Researcher: The target is flavodoxin from Paraferrimonas: MNRVTLVYGTVYGSAESVAESLEAYFIEQGLTTSLIEEATIDDITQLSPQEDLLIVITSTTGQGDLPETIYPLHQQLSEQFPLLNGLPFKVVALGDSSYTDSYCGAGQKMQTLLEELQGKPLSSMLAIDSLETMEPEQDALAWAQSFIEQRHDASVA

The starting design is a 66-residue minibinder: NEERIRELEEQIRQINAQIRQLEPIGQHPPEDENDPEAQRAKERYEILRARKRALKAELAEARRRQ

The predicted pose of the binder on its target:
Amino acid sequence: MNRVTLVYGTVYGSAESVAESLEAYFIEQGLTTSLIEEATIDDITQLSPQEDLLIVITSTTGQGDLPETIYPLHQQLSEQFPLLNGLPFKVVALGDSSYTDSYCGAGQKMQTLLEELQGKPLSSMLAIDSLETMEPEQDALAWAQSFIEQRHDASVA
Amino acid sequence: NEERIRELEEQIRQINAQIRQLEPIGQHPPEDENDPEAQRAKERYEILRARKRALKAELAEARRRQ
């Protein structure tokens, strides 16, 4: 894996700031990194399972709904249903656990769809709860640091 | 210079913190799209986002000089 593609959905920018922090981190680690504000289906289907990692960062709105900035991508993927052939991916979901019925619903929709398309999740969806943190960037960076450490350990062994 | 870079980084962090204060409204917006609270949040967000983009452009320029 040599390239990271960051896609995000946001209403008021928290997912954007998380994506920007991850972008800066992966660049610092020497990875070719792209951050895409209005991703389309082509931005996903051109990715190579051998070289690329897809990271989706999204907040949730309404009743577990995707923000408008990422909803068209989900719709295109759902309608065209391109198989991803084991493309590695990670979903980072922002939410508020006081809304138990819809908590991180947008992230779950993306997780479920990418799995249905035969993406390969690196791990379970990361859910970042605004009741537990004022700095969601730190939670996302902690995951990214752990992922990079695991990658280095595997290459040394 | 390094001091200018640190100043810009701190200002961007402060903007992100202010944007985060709007997140509850974005996650659970009022049912009426014309609600004054929803309109104020959108206006505040656009101001903050425009400021952040300007600061990020200055930061990129300052880093190029280093």
């Amino acid at each position: 894996m040599n390239r990271v593609t960051l896609v995000y959905g946001t209403v008021y920018g928290s997912a954007e700031s998380v994506a920007e922090s991850l972008e800066a981190y992966f660049i610092e680690q020497g990875l070719t990194t792209s951050l895409i504000e209005e991703a389309t289906i082509d931005d996903i289907t051109q990715l190579s399972p051998q070289e690329d990692l897809l990271i989706v960062i999204t907040s949730t709105t309404g009743q577990g709904d995707l923000p408008e900035t990422i909803y068209p991508l989900h719709q295109q993927l759902s309608e065209q249903f391109p198989l991803l052939n084991g493309l590695p991916f990670k979903v980072v979901a922002l939410g508020d656990s006081s809304y138990t019925d819809s908590y991180c619903g947008a992230g779950q929709k993306m997780q479920t769809l990418l799995e249905e398309l035969q993406g390969k999740p690196l791990s379970s969806m990361l859910a970042i709860d605004s009741l537990e943190t004022m700095e969601p960037e730190q939670d996302a960076l902690a995951w990214a640091q752990s992922f990079i450490e695991q990658r280095h350990d595997a290459s040394v062994a | 210079n390094e001091e200018r870079i640190r100043e810009l980084e701190e200002q961007i962090r402060q903007i992100n913190a202010q944007i985060r204060q709007l997140e509850p409204i974005g996650q659970h917006p009022p049912e009426d799209e014309n609600d004054p609270e929803a309109q104020r949040a959108k206006e505040r967000y656009e101001i903050l986002r425009a400021r952040k983009r300007a600061l990020k452009a200055e930061l990129a320029e300052a880093r190029r000089r280093q």

How does it sit?

Modeller: All structures and binding effects here are computed, not measured. Two binder helices surround target Tyr12 with Leu22, Ile25, Ala41 and Tyr45. Binder Gly26 and Gln27 hydrogen-bond to target loops, while the second helix's lysines and arginines pair with target Glu16, Glu20 and Glu37.

Researcher: Binder Arg20 contacts target Met134, Pro136 and Glu137, and Ile25 meets target Tyr12. Do p.Arg20Thr and p.Ile25Leu together reduce predicted affinity?

Modeller: No, predicted affinity rises greatly, making this variant the running best. Thr20 still meets target Met134 but loses the backbone hydrogen bond and the Glu137 salt bridge. Leu25 stays against target Tyr12, and binder Asn16, Glu23 and Ala38 gain hydrogen bonds. The binder may sit better, though neither replacement can be credited alone.

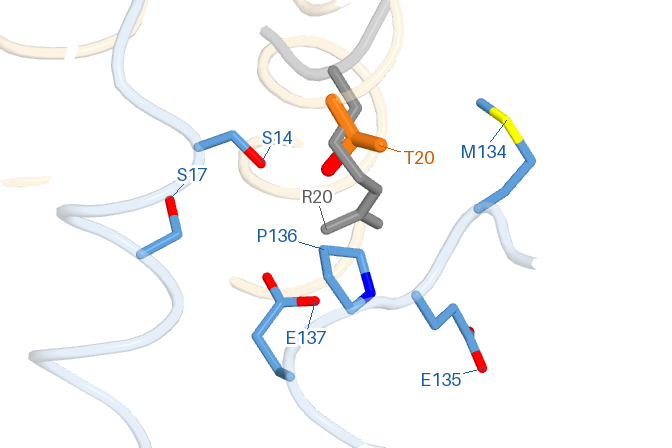
Binder p.Arg20Thr, old side chain gray and new orange, with target residues including Met134, Pro136 and Glu137 in blue. Throughout, dashed lines are the polar contacts of just the one model drawn; a bond that most other predictions lack is treated as absent in the text.

Researcher: Binder Ile19 rests against target Gly13. What does p.Ile19Met do to the modelled strength of the complex?

Modeller: It is predicted to weaken it. Met19 keeps that contact, but binder Ala38 loses its hydrogen bond to target Tyr12, and Arg49 and Arg53 their salt bridges to target Glu16. The longer side chain may shift the second helix.

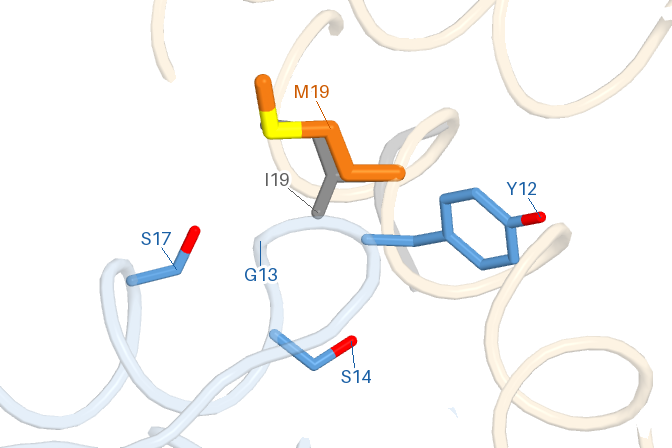
Binder p.Ile19Met near target Tyr12, Gly13 and Ser14.

Researcher: Binder Glu23 touches target Ser14 and hydrogen-bonds to Ser59; binder Lys42 grazes target Tyr12. True or false: p.Glu23Tyr with p.Lys42Tyr would boost predicted affinity.

Modeller: False; predicted affinity falls sharply, and the binder cannot be placed reliably. A bulky ring may not fit Glu23's polar niche, but either replacement could be responsible.

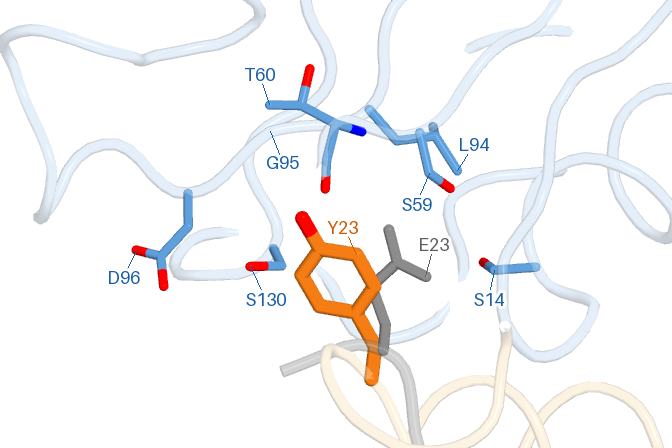
Binder p.Glu23Tyr, overlaid on the earlier pose, near target Ser14 and Ser59.

Researcher: Binder Asn16 hydrogen-bonds to target Ser17. Does p.Asn16His reduce predicted affinity?

Modeller: Yes, a large drop is predicted, with no dependable binding arrangement. Histidine's ring may be unable to reproduce the small amide's bonding geometry.

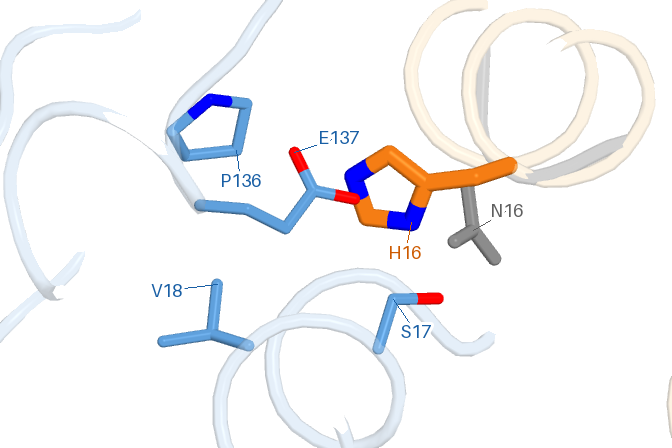
Binder p.Asn16His, overlaid on the earlier pose, near target Ser17 and Glu137.

Researcher: Binder Leu22 lies against target Tyr12. What does p.Leu22Gln do to the modelled complex?

Modeller: It greatly weakens predicted binding and leaves the placement uncertain. A polar amide probably covers the aromatic ring less well than leucine does.

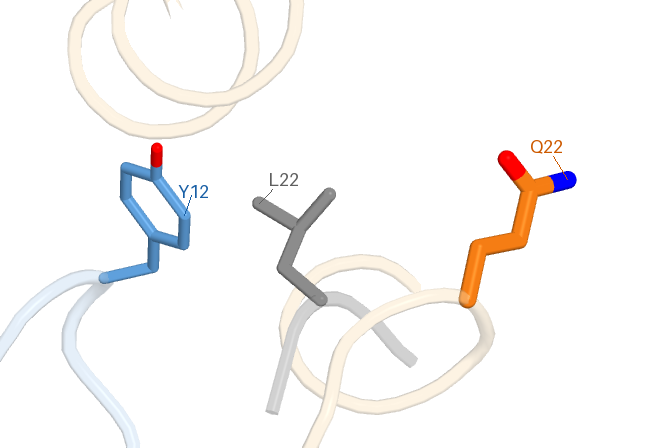
Binder p.Leu22Gln, overlaid on the earlier pose, beside target Tyr12.

Researcher: Binder Ala41 also meets target Tyr12. True or false: p.Ala41Gly would boost predicted affinity.

Modeller: False; computed affinity drops steeply, and no trustworthy arrangement emerges. Glycine removes the methyl group that met the tyrosine and may also loosen the helix.

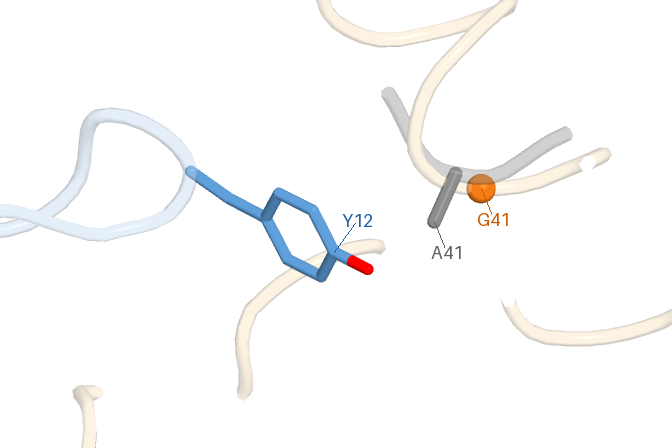
Binder p.Ala41Gly beside target Tyr12.

Researcher: Binder Ile19 meets target Gly13, and Ala38's backbone hydrogen-bonds to target Tyr12. Does p.Ile19Met with p.Ala38Leu reduce predicted affinity?

Modeller: No, predicted affinity increases, and this becomes the running best. Both new side chains only brush the target. Binder Lys52 regains a salt bridge to target Glu16, while several contacts disappear, including Ala38's hydrogen bond. Since Met19 alone fares worse, Leu38 appears to make the difference, though the contacts do not explain how.

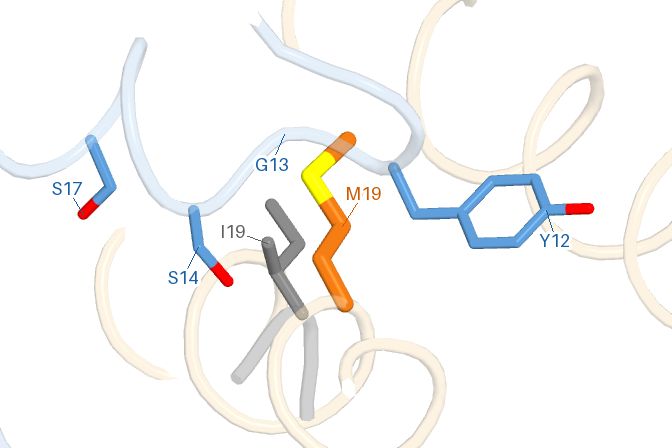
Binder p.Ile19Met near target Tyr12, Gly13 and Ser17.

Researcher: Binder Ala41 sits against target Tyr12, which Lys42 skims. What do p.Ala41Leu and p.Lys42Glu do to the modelled complex?

Modeller: They weaken predicted binding, although both new residues contact target Tyr12 and binder Glu23 regains its bond to target Ser59. Leucine may be too bulky here, but the contacts show no clear cause.

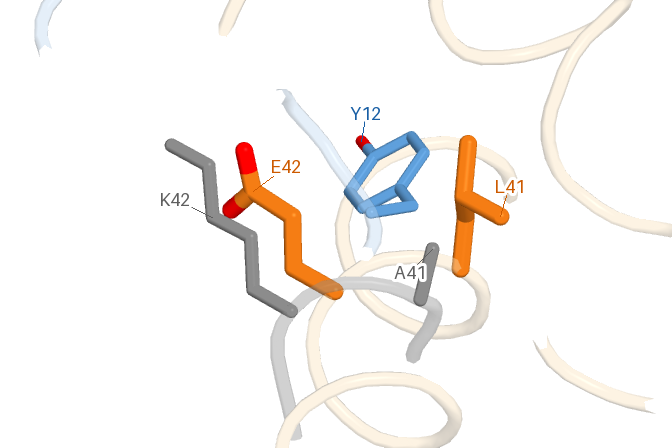
Binder p.Ala41Leu and p.Lys42Glu beside target Tyr12.

Researcher: Binder Gln27 lies against target Gly95 and hydrogen-bonds to the backbones of target Gly62 and Asp96. True or false: p.Gln27Asp would boost predicted affinity.

Modeller: False; predicted affinity goes down. Only the bond between its backbone and target Gly62 survives. Aspartate is shorter and lacks glutamine's hydrogen-bond donor, so it probably cannot bridge the two loops.

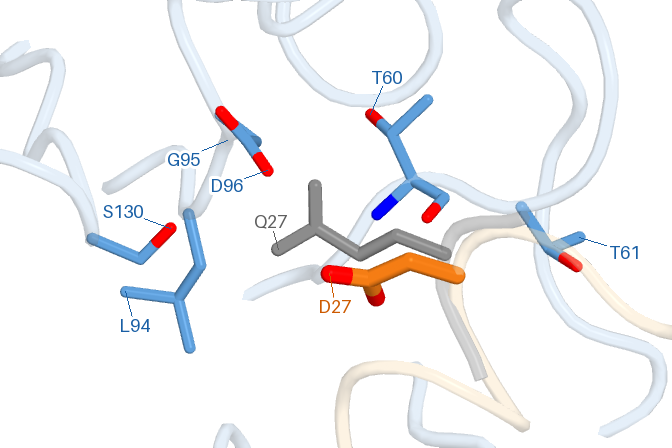
Binder p.Gln27Asp near target Thr61, Gly95 and Asp96.

Researcher: Binder Tyr45 leans on target Tyr12. Does p.Tyr45Arg reduce predicted affinity?

Modeller: Yes, modelled affinity falls a long way, and the binder's position is unresolved. A flexible, charged side chain probably substitutes poorly for contact between aromatic residues.

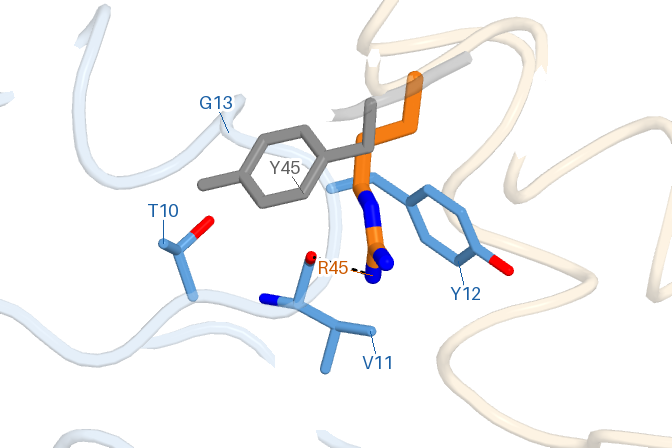
Binder p.Tyr45Arg near target Val11, Tyr12 and Gly13.

Researcher: Binder Asn16 bonds to target Ser17, and Lys42 grazes target Tyr12. What do p.Asn16Asp and p.Lys42Leu do to the modelled complex?

Modeller: They severely weaken predicted binding. Asp16 keeps the hydrogen bond but puts negative charge near target Glu20. Leu42 meets target Tyr12 as binder Ala41 loses it, and salt bridges to target Glu16 and Glu37 break. Charge repulsion is plausible, though Leu42 may contribute.

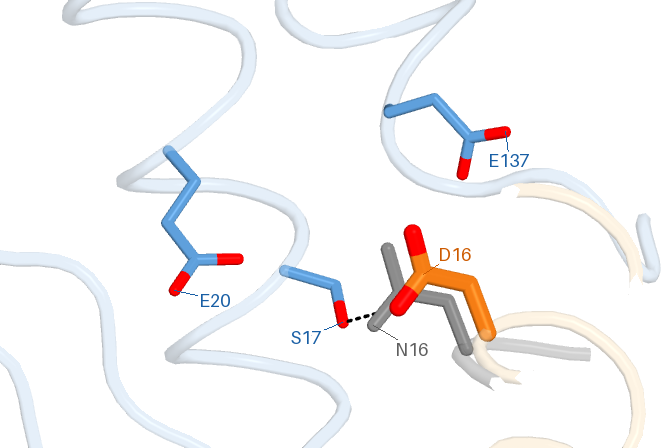
Binder p.Asn16Asp near target Ser17, Glu20 and Glu137.

Researcher: Binder Gln27 links target Gly62, Gly95 and Asp96, while Arg49 pairs with target Glu37. True or false: p.Gln27Ser with p.Arg49Lys would boost predicted affinity.

Modeller: False; expected affinity declines. Ser27 keeps only the backbone bond to target Gly62, and Lys49, though still positive, finds no lasting partner. Shorter reach at either position may be the cause.

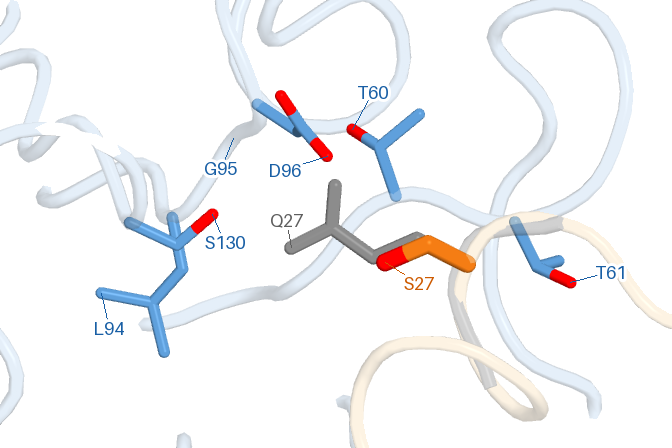
Binder p.Gln27Ser near target Thr61, Gly95 and Asp96.

Researcher: Binder Leu22 contacts target Tyr12, and Gly26's backbone bonds to target Thr61. Do p.Leu22Phe and p.Gly26Ala reduce predicted affinity?

Modeller: Yes, a large decrease is predicted. Both contacts persist, and Ala26 adds contact with target Val11 and Tyr12, so the contacts leave the loss unexplained. The extra bulk may crowd this loop.

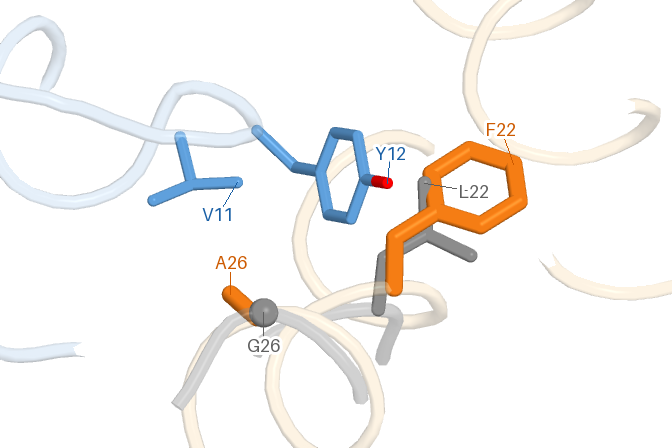
Binder p.Leu22Phe and p.Gly26Ala near target Val11 and Tyr12.

Researcher: Binder Thr20 now just brushes target Ser14 and Met134. What does p.Thr20Arg do to the modelled complex?

Modeller: It strengthens predicted binding and becomes the running best. Arginine again bonds to target Met134's backbone, lies against Pro136 and pairs with Glu137, probably thanks to its length and charge. This suggests Leu25 drove the earlier gain, although the surrounding sequence now differs.

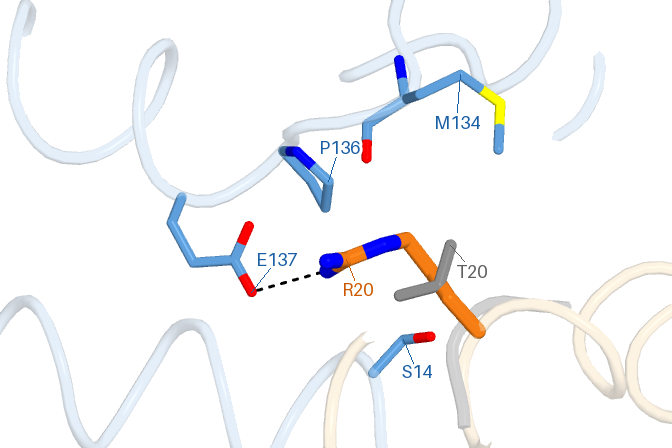
Binder p.Thr20Arg near target Met134, Pro136 and Glu137.

Researcher: Binder Gln27 bridges target Gly62 and Asp96, and Lys42 skims target Tyr12. True or false: p.Gln27Leu with p.Lys42Val would boost predicted affinity.

Modeller: False; computed affinity plunges. Leu27 touches target Asp96 but cannot hydrogen-bond through its side chain. Val42 hardly reaches target Tyr12, and binder Ala41 loses that contact. The missing amide is a likely factor, consistent with the aspartate and serine variants, but Val42 may matter too.

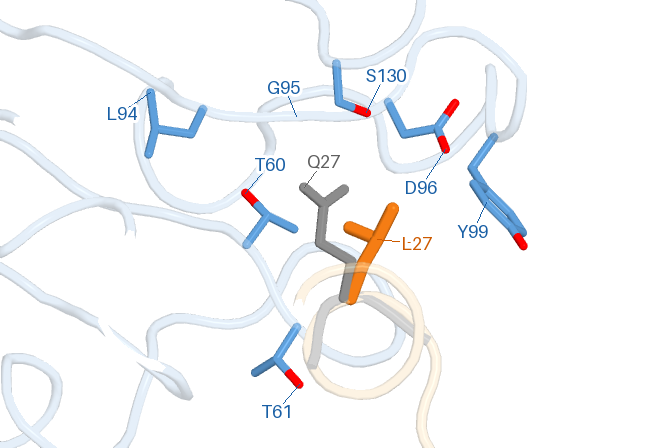
Binder p.Gln27Leu near target Gly95, Asp96 and Tyr99.

Researcher: Binder Leu22 rests on target Tyr12, which Leu38 lightly touches. Do p.Leu22Val and p.Leu38Gln reduce predicted affinity?

Modeller: Yes, predicted affinity is far lower, with no reliable placement. Shorter valine and polar glutamine could each thin the nonpolar cover around that tyrosine.

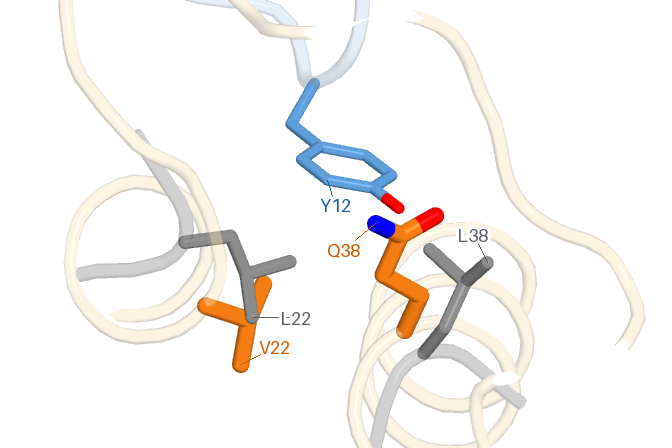
Binder p.Leu22Val and p.Leu38Gln, overlaid on the earlier pose, beside target Tyr12.

Researcher: Binder Pro29 grazes target Thr61 and Gly62, and Tyr45 meets target Tyr12. What do p.Pro29Leu and p.Tyr45Asn do to the modelled complex?

Modeller: They weaken predicted binding greatly. Asn45 touches target Tyr12 and bonds to its backbone, while Leu29 merely brushes target Thr61. Binder Gly26 loses its hydrogen bond and Ala41 its tyrosine contact. Losing either the aromatic ring or proline's rigidity may unsettle the fit.

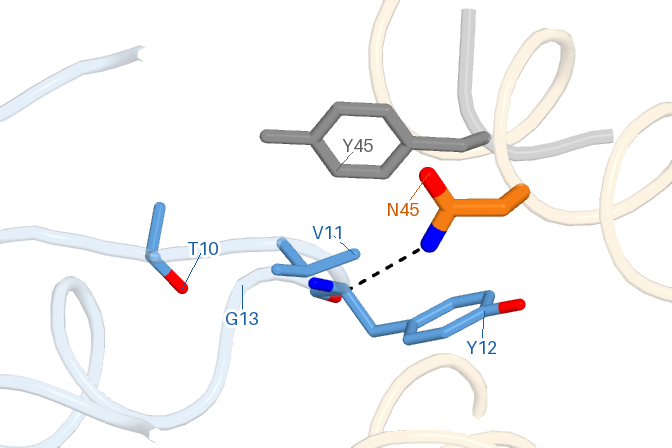
Binder p.Tyr45Asn near target Val11, Tyr12 and Gly13.

Researcher: In the binder's loop, His28 lies against target Tyr99, and Pro29 skims target Thr61 and Gly62. True or false: p.His28Met with p.Pro29Gln would boost predicted affinity.

Modeller: False; predicted affinity falls sharply. Met28 scarcely reaches target Tyr99, and Gln29 settles against target Gly62. Binder Gln27 rearranges, losing target Gly95 and Asp96, which suggests the original loop holds it in position.

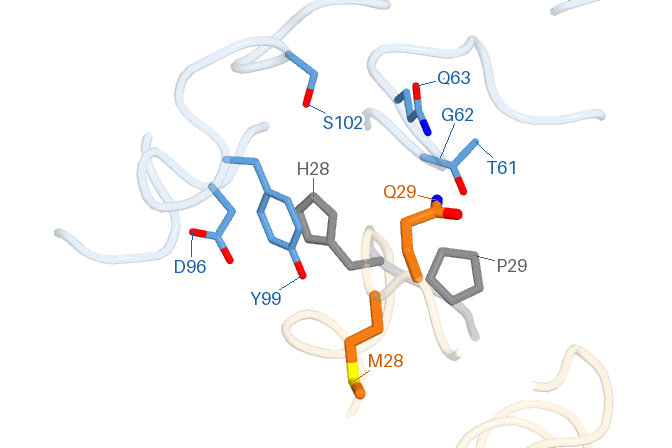
Binder p.His28Met and p.Pro29Gln near target Gly62, Asp96 and Tyr99.

Researcher: Which design is best overall?

Modeller: The variant carrying p.Ile19Met, p.Ile25Leu and p.Ala38Leu, with Arg20 restored. It has a confidently modelled interface and is predicted to bind far better than the start: NEERIRELEEQIRQINAQMRQLEPLGQHPPEDENDPELQRAKERYEILRARKRALKAELAEARRRQ

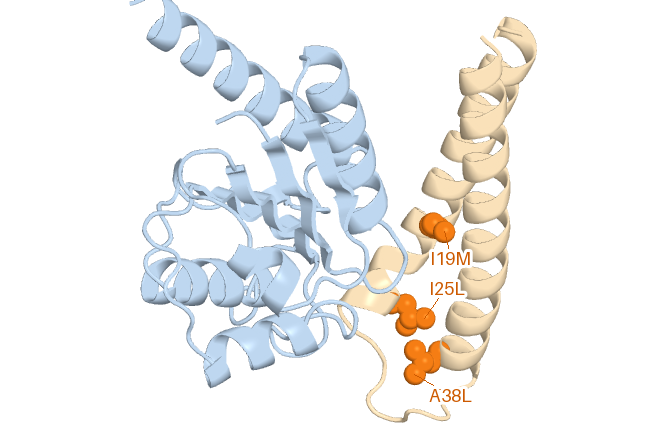
The whole final complex, target pale blue and binder pale orange, with side chains that differ from the start as orange spheres.

Researcher: What does this target want from a binder?

Modeller: The predictions favor a snug, largely nonpolar surround for target Tyr12: leucine at binder position 22, small alanine at 41 and aromatic tyrosine at 45. Leucines at 25 and 38 accompany predicted gains despite little final contact.

They also favor neutral amides at binder positions 16 and 27, bonding to target Ser17 and Asp96's backbone, with binder Gly26, His28 and Pro29 retained around Gln27, and Glu23 bonding to target Ser14. Positive side chains suit the acidic patches: binder Arg20 reaches target Glu137, while Lys52, Arg53 and Lys56 engage target Glu16, Glu20 and Glu37.

They disfavor negative charge near target Glu20, losing either amide, and stripping or crowding the cover around target Tyr12, though several of these lessons rest on paired replacements. Extra contacts alone do not ensure stronger predicted binding.